# Designing a minibinder against a MarR family regulator

Our target is a MarR family winged helix-turn-helix transcriptional regulator from Mycobacteriales.

Target sequence: MTGSIRNDDALNSLVAPVIELHAEFVQAARVISGPHSLTPAQWQVLGAIVEQPYPVAEIARTIGLGLARQSVQRVADDLVARGWAYWRNNPKHRKAKLLVPTPRGAAAVSDMRRDYHDWALRVGAAIGADQLAEFQHIVETLVAASQDFRADYSAPTDG

Starting binder sequence: PFFFFPFLFISYEYLIFYLAFIMSQLGNSGGSGDDEKRREIRSELEELAERLEEVEESDSPDLEERYEDIYQELVDILRKIRRS

Folding the sequences together gives this model.
């Protein structure tokens, strides 16, 4: 019997916990945004524009990670329809309107930022800063290793 | 950076991925004593898959909210499989 855990088995065991961690982030966001009648996706779009208005393409880039421009457009249109934001002409771009929070939208984001901070402090305290920093390093290392694999896999081979 | 949660959008593609993953976990956790439970979970997954297709075809203004609801149900099912 091999008594050691193989690296591929150990890595495979992380898939379910990573999914659950992301689901918990979405659930926590839902608990925070729900009292404002906002979904987590609506919160994320509003949060991206409170410091500076942006067109949809820029919002999608800022949120990142393969997010479809069409999904951001749909959420932005709904925010406008419900009075959380409005469209403003962009003098620098003839067709790319800016999404701007209303005072109601900006106030909701301010409240949700406070609740997010409280969540982060309480959850972070349960784990501790040293362990969180180590976890961050492990995650960054995993991302880099996978990026190296993708680069090598795509590179031309001599033979 | 710490002003909001990352990755709050749930896409159709992520839901298809999660369905496939959860189905794979259902097969791996099988035992003879759990056949009725597995059939119930499989039925729930099939129902969610149908609802996912209906939601995707609807193109409604609340599409992302409905994707999020399906996502939470899938994760709840994953938790059931892992705990049993």
């Amino acid at each position: 019997m091999t008594g050691s855990i193989r690296n591929d088995d150990a890595l495979n065991s992380l898939v379910a916990p990573v999914i659950e961690l992301h689901a918990e982030f979405v659930q926590a966001a839902r608990v925070i945004s729900g009292p404002h009648s906002l979904t987590p996706a609506q919160w994320q779009v509003l949060g991206a524009i409170v410091e500076q208005p942006y067109p949809v393409a820029e919002i999608a880039r800022t949120i990142g990670l393969g997010l479809a421009r069409q999904s951001v457009q749909r959420v932005a249109d709904d925010l406008v329809a419900r009075g959380w934001a409005y469209w403003r002409n962009n003098p620098k771009h003839r067709k790319a309107k800016l999404l701007v929070p209303t005072p109601r939208g900006a106030a909701a984001v301010s409240d949700m930022r406070r609740d997010y901070h409280d969540w982060a402090l309480r959850v972070g305290a349960a784990i501790g800063a040293d362990q969180l920093a180590e976890f961050q390093h492990i995650v960054e290392t995993l991302v880099a290793a996978s990026q190296d694999f993708r680069a090598d896999y795509s590179a031309p081979t001599d033979g | 950076p710490f002003f909001f949660f990352p990755f709050l959008f749930i896409s159709y593609e992520y839901l298809i991925f999660y369905l496939a993953f959860i189905m794979s976990q259902l097969g791996n956790s099988g035992g003879s004593g759990d056949d009725e439970k597995r059939r119930e979970i499989r039925s729930e997954l099939e129902e969610l898959a149908e609802r996912l297709e209906e939601v995707e075809e609807s193109d409604s203004p609340d599409l992302e909210e409905r994707y999020e609801d399906i996502y939470q149900e899938l994760v709840d099912i994953l938790r059931k499989i892992r705990r049993s």

All the structures and binding effects here are computed, and would need experiments to confirm them.

## L8Y and E65T

Introducing L8Y and E65T into the starting binder is predicted to lower binding. The binder's L8, on a loop, rests against target V26, A29, P40 and Q44, while E65, on helix 3, touches target T39. Tyrosine may be too bulky for the leucine's niche, but the mutant cannot be placed reliably on the target, so that is only a guess. We keep the starting design.

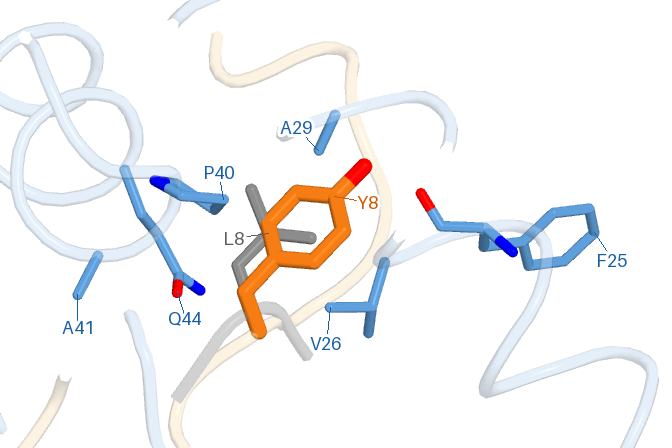
Binder L8Y near target V26, A29, P40 and Q44, with the old side chain in gray, the new one in orange and target residues in blue. Here and below, any dashes link polar atoms that lie close in one sampled model; the text goes by what most predictions agree on, which may be fewer bonds.

## F21M and D59V

Next we try F21M with D59V, and the predicted verdict is a loss. F21, on binder helix 1, covers target V15 and I19, and the binder's loop residue D59 forms a salt bridge with target R74. We give up an aromatic ring and a polar partner for arginine together. With no dependable model of this complex, we cannot say which matters.

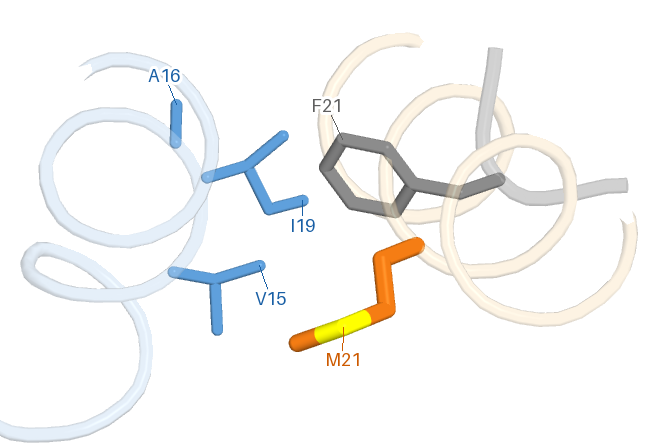
Binder F21M beside target V15, A16 and I19.

## D59N and P61I

All told, the mutant with D59N and P61I is expected to bind more strongly. Binder N59 still holds target R74, now through a hydrogen bond. Nearby, the binder's P61 only grazes the target, whereas I61 lies against target D77 and D78. The added surface may help, as may shedding a negative charge near those aspartates. Both substitutions go into the running best.

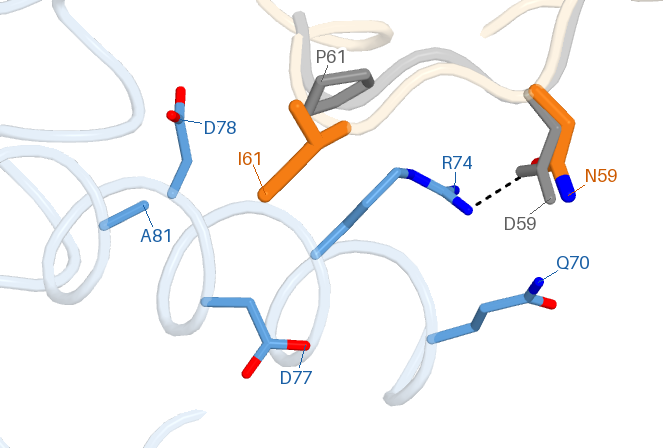
Binder P61I and D59N with target R74, D77 and D78.

## F7H and D62S

In our calculations, F7H with D62S is predicted to weaken binding. Binder H7 does what the phenylalanine does, touching target L65 and making a backbone hydrogen bond to target H22. Binder D62 only brushes target D78 and R82, and serine makes no lasting contact. These local contacts do not explain the loss.

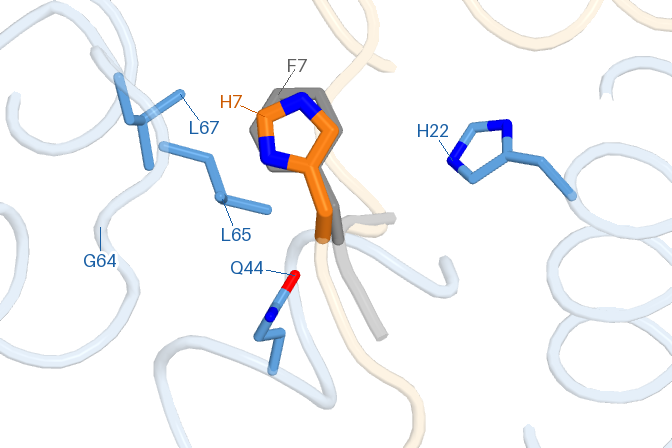
Binder F7H among target H22, Q44 and L65.

## L8E and F17L

Compared with the running best, L8E with F17L is predicted to reduce affinity sharply. Binder E8 leaves the leucine's niche for target L65, and its neighbor F7 takes over the contact with target P40 and the backbone hydrogen bond to target Q44. The loop has shifted, plausibly to avoid burying a charge on a greasy surface. Binder position 17 also loses its contact with target I19, so both substitutions may contribute.

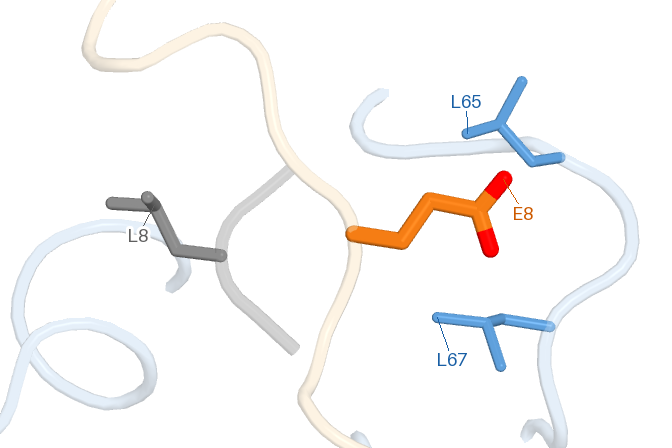
Binder L8E near target L65 and L67, with the old binder laid onto the new pose.

## F3L and E68S

F3L with E68S is a predicted loss for binding. Binder position 3 touches target Y116 with either side chain. On helix 3, binder E68 lies along target R30 and P40 and forms a salt bridge with the arginine, while S68 manages only a hydrogen bond to it. Serine may simply be too short to cover this patch.

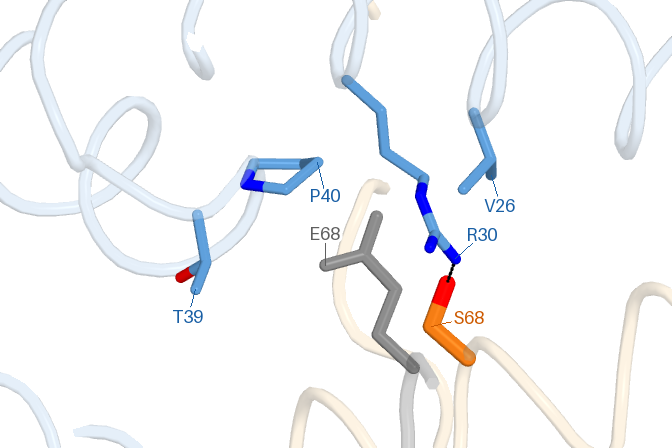
Binder E68S facing target V26, R30 and P40.

## F9M and E64R

Introducing F9M and E64R is expected to lower binding greatly. Binder F9 fills a largely hydrophobic pocket that includes target A41, V45, L67 and V75. Binder E64 hydrogen-bonds to target S71 and pairs with target R74. Methionine may fill the pocket less well, and the new arginine may repel the target's, but the mutant gives us no trustworthy structure to check.

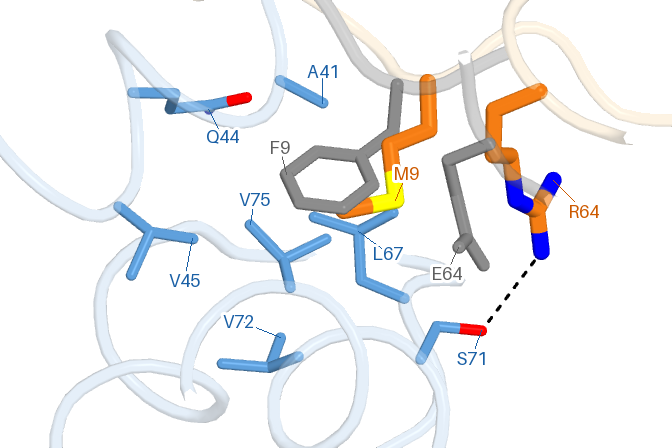
Binder F9M and E64R with target A41, V45, L67, S71 and V75.

## Y18V and E64Q

Now take Y18V with E64Q. The computed verdict is a gain. Binder V18 keeps the tyrosine's contact with target I19 using a smaller side chain. Binder Q64 gives up target S71 and R74 and settles against target A41, so that salt bridge appears dispensable. Elsewhere, binder F21 regains contact with target V15, and binder Y71 regains a hydrogen bond to the backbone of target I19. Perhaps the helices sit better, though we cannot credit either substitution alone. We carry both forward.

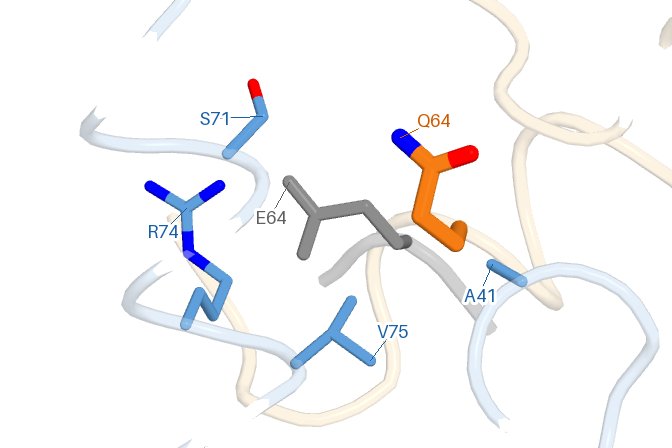
Binder E64Q near target A41, S71, R74 and V75.

## F7N and I61A

Overall, the mutant with F7N and I61A is modelled to bind about as well as the running best. Binder N7 retains the backbone hydrogen bond to target H22 and the contact with target L65, suggesting that the ring is optional. Binder A61 lets go of target D78 at no evident net cost. The running best stays as it is.

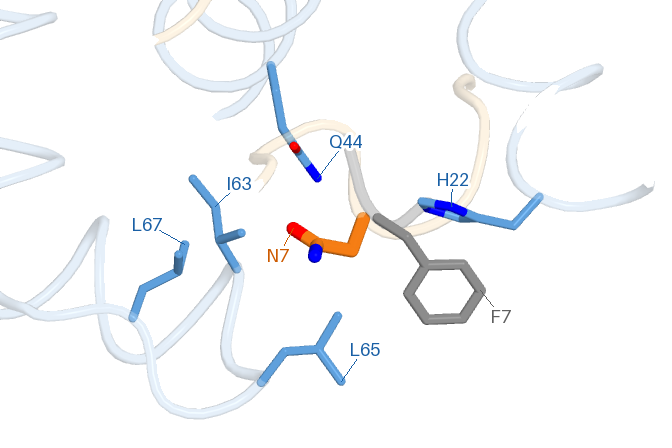
Binder F7N beside target H22, Q44 and L65.

## F4P and F7N

Our calculations predict that F4P with F7N strengthens binding. Where binder F4 only skims target W43 and Y116, P4 nestles against both. Proline pairs well with aromatic faces and may also stiffen the loop. Binder N7 now adds a hydrogen bond to target Q44 and a contact with target I63. Since F7N gives no gain alongside I61A, we might suspect the proline, but it is not tested alone. Both join the running best.

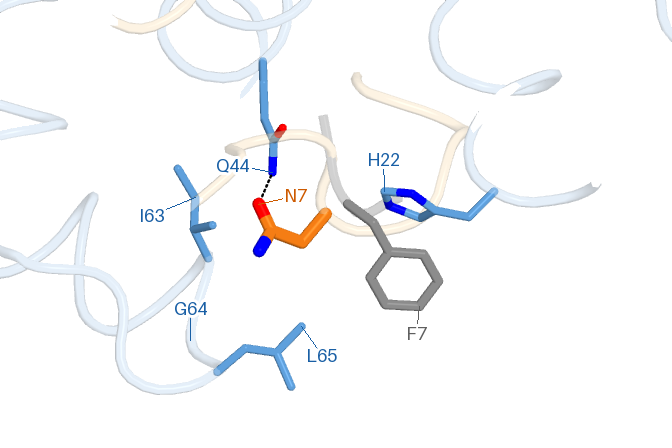
Binder F7N with target H22, Q44, I63 and L65.

## F9Q and E68N

Against the running best, F9Q with E68N is predicted to reduce affinity. Binder Q9 all but abandons the phenylalanine's pocket, only brushing target A41 and Q44. Binder N68 touches target V26 and R30 but has no salt bridge. A polar amide is a poor match for a hydrophobic pocket, so position 9 is the likelier culprit, though both may contribute.

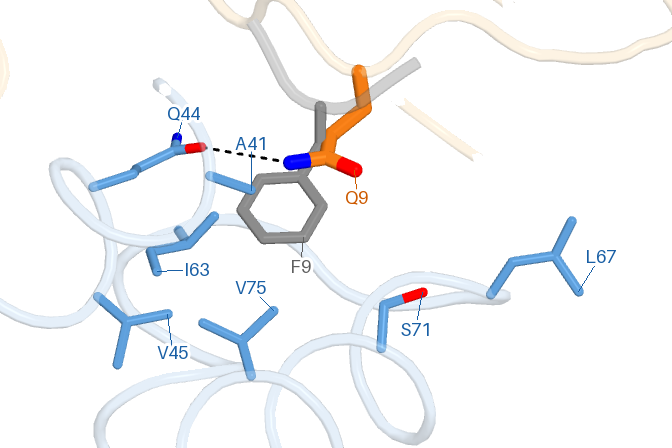
Binder F9Q at target A41, Q44, V45, L67 and V75.

## F3L and E68I

F3L with E68I is predicted to be roughly neutral for binding. Binder L3 leaves target W43, keeps Q44 and reaches A48 and T62. Binder I68 loses the salt bridge but covers target V26, R30 and P40. Recall that F3L with E68S does worse, albeit in an earlier design. The comparison suggests that covering this patch matters more than charge. We adopt neither substitution.

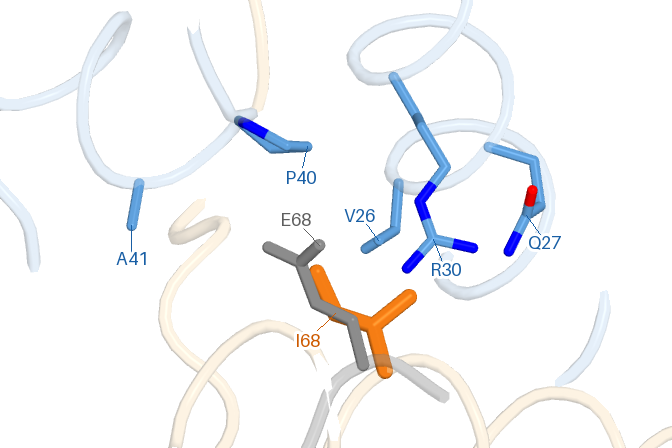
Binder E68I against target V26, R30 and P40.

## D35E and Y71E

Introducing D35E and Y71E is predicted to raise binding. Binder position 35, on helix 2, has no stable contact with the target either way. On helix 3, binder E71 keeps the tyrosine's hydrogen bond to target H22 and its contact with A23, while releasing target I19 and V26. Binder I10 now reaches target H22, and binder F17 meets target I19. A slimmer polar side chain may let these neighbors settle, although an indirect effect of D35E remains possible. We keep both.

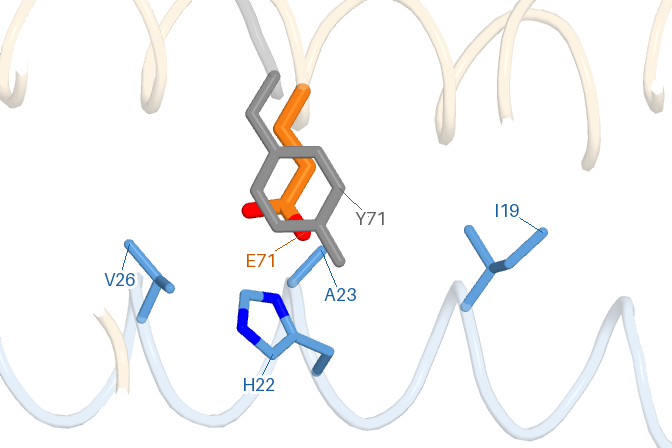
Binder Y71E beside target I19, H22, A23 and V26.

## L8A and R82H

For L8A with R82H, the predicted verdict is a loss. Binder A8 keeps the backbone hydrogen bond to target Q44 and touches P40, but no longer reaches target F25 and V26. Binder H82 loses the arginine's salt bridge to target E20 and scarcely meets target A16. Either shortened side chain could account for the result.

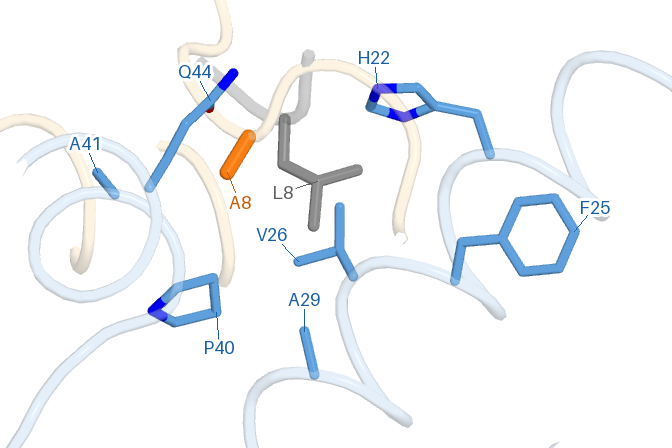
Binder L8A among target F25, V26, P40 and Q44.

## I10T and V18I

All told, the mutant with I10T and V18I is expected to bind much more weakly. Binder I10 leans on target H22, whereas the smaller, polar T10 hardly reaches it. Binder position 18 stays on target I19. The weakened histidine contact may play a part, but the contacts do not explain so large a drop.

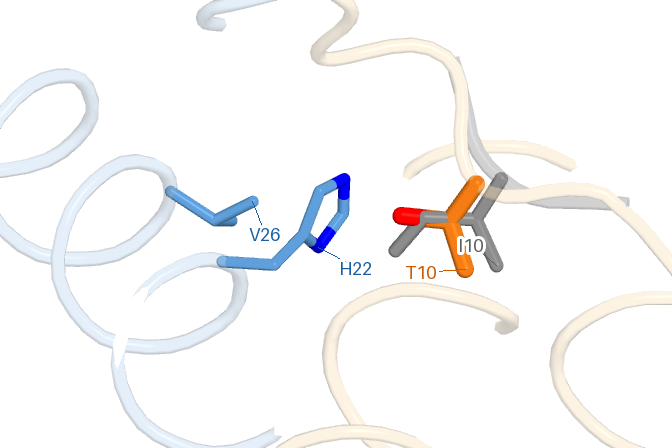
Binder I10T near target H22 and V26.

## F3M and E71L

In our calculations, F3M with E71L is predicted to weaken binding. Binder M3 trades target W43 and Q44 for I63, and the neighboring binder F2 loses its backbone hydrogen bond to target W43. Binder L71 still touches target A23 but cannot hydrogen-bond to target H22, as tyrosine and glutamate both do. Either the displaced loop or the missing bond could be responsible.

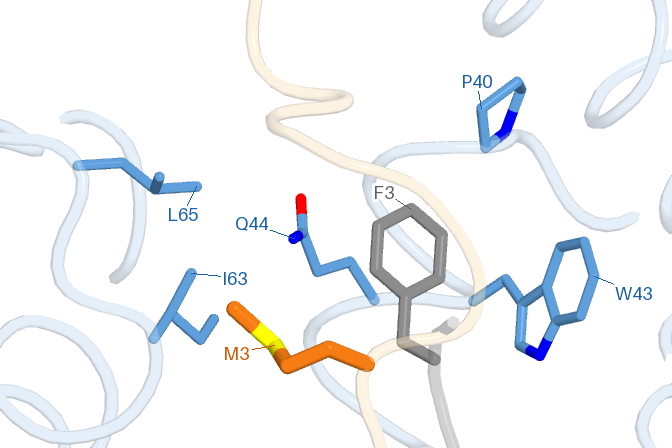
Binder F3M with target W43, Q44 and I63.

## The design with F4P, F7N, Y18V, D35E, D59N, P61I, E64Q and Y71E

Our best design overall carries these eight substitutions and is predicted to bind far better than the start, with a confidently modelled interface.

Final binder sequence: PFFPFPNLFISYEYLIFVLAFIMSQLGNSGGSGDEEKRREIRSELEELAERLEEVEESNSIDLQERYEDIEQELVDILRKIRRS

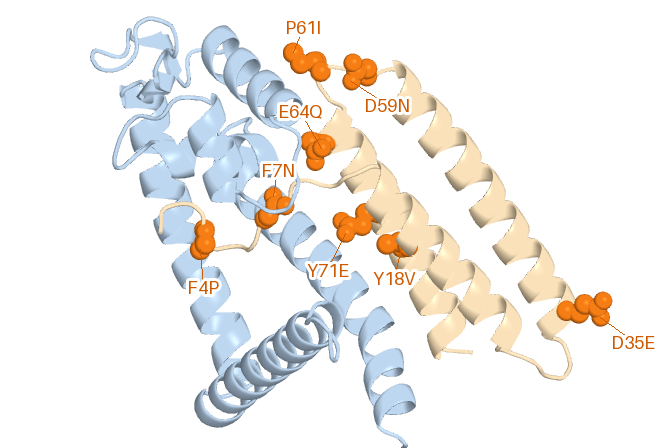
The whole final complex, with the target in pale blue, the binder in pale orange and side chains that differ from the start as orange spheres.

So what does this target want? The substitutions come in pairs, so our lessons about single positions are inferences.

The predictions favor a largely hydrophobic N-terminal loop. Binder F5, which we never vary, sits among target F25, W43, Y116 and W119. Binder F2, F3 and P4 gather around target W43. Leucine suits binder position 8, against target F25 and V26, and phenylalanine suits position 9, in the pocket by target V45 and L67. Isoleucine is favored at binder position 10, while position 7 accepts an asparagine that bonds to target Q44.

On the helices, the predictions favor hydrophobic binder residues F17, V18 and F21 over target I19, and a hydrogen-bonding side chain at binder position 71 for target H22. Binder position 68 does best with glutamate or isoleucine, which span target V26, R30 and P40, and binder R82 pairs with target E20. Near target R74, neutral amides serve well at binder positions 59 and 64.

The predictions discourage charged, tiny or bulky residues at binder position 8, losing the ring at 9, threonine at 10, arginine at 64 and short polar side chains at 68. Broadly, they favor keeping the hydrophobic contacts filled over preserving every salt bridge.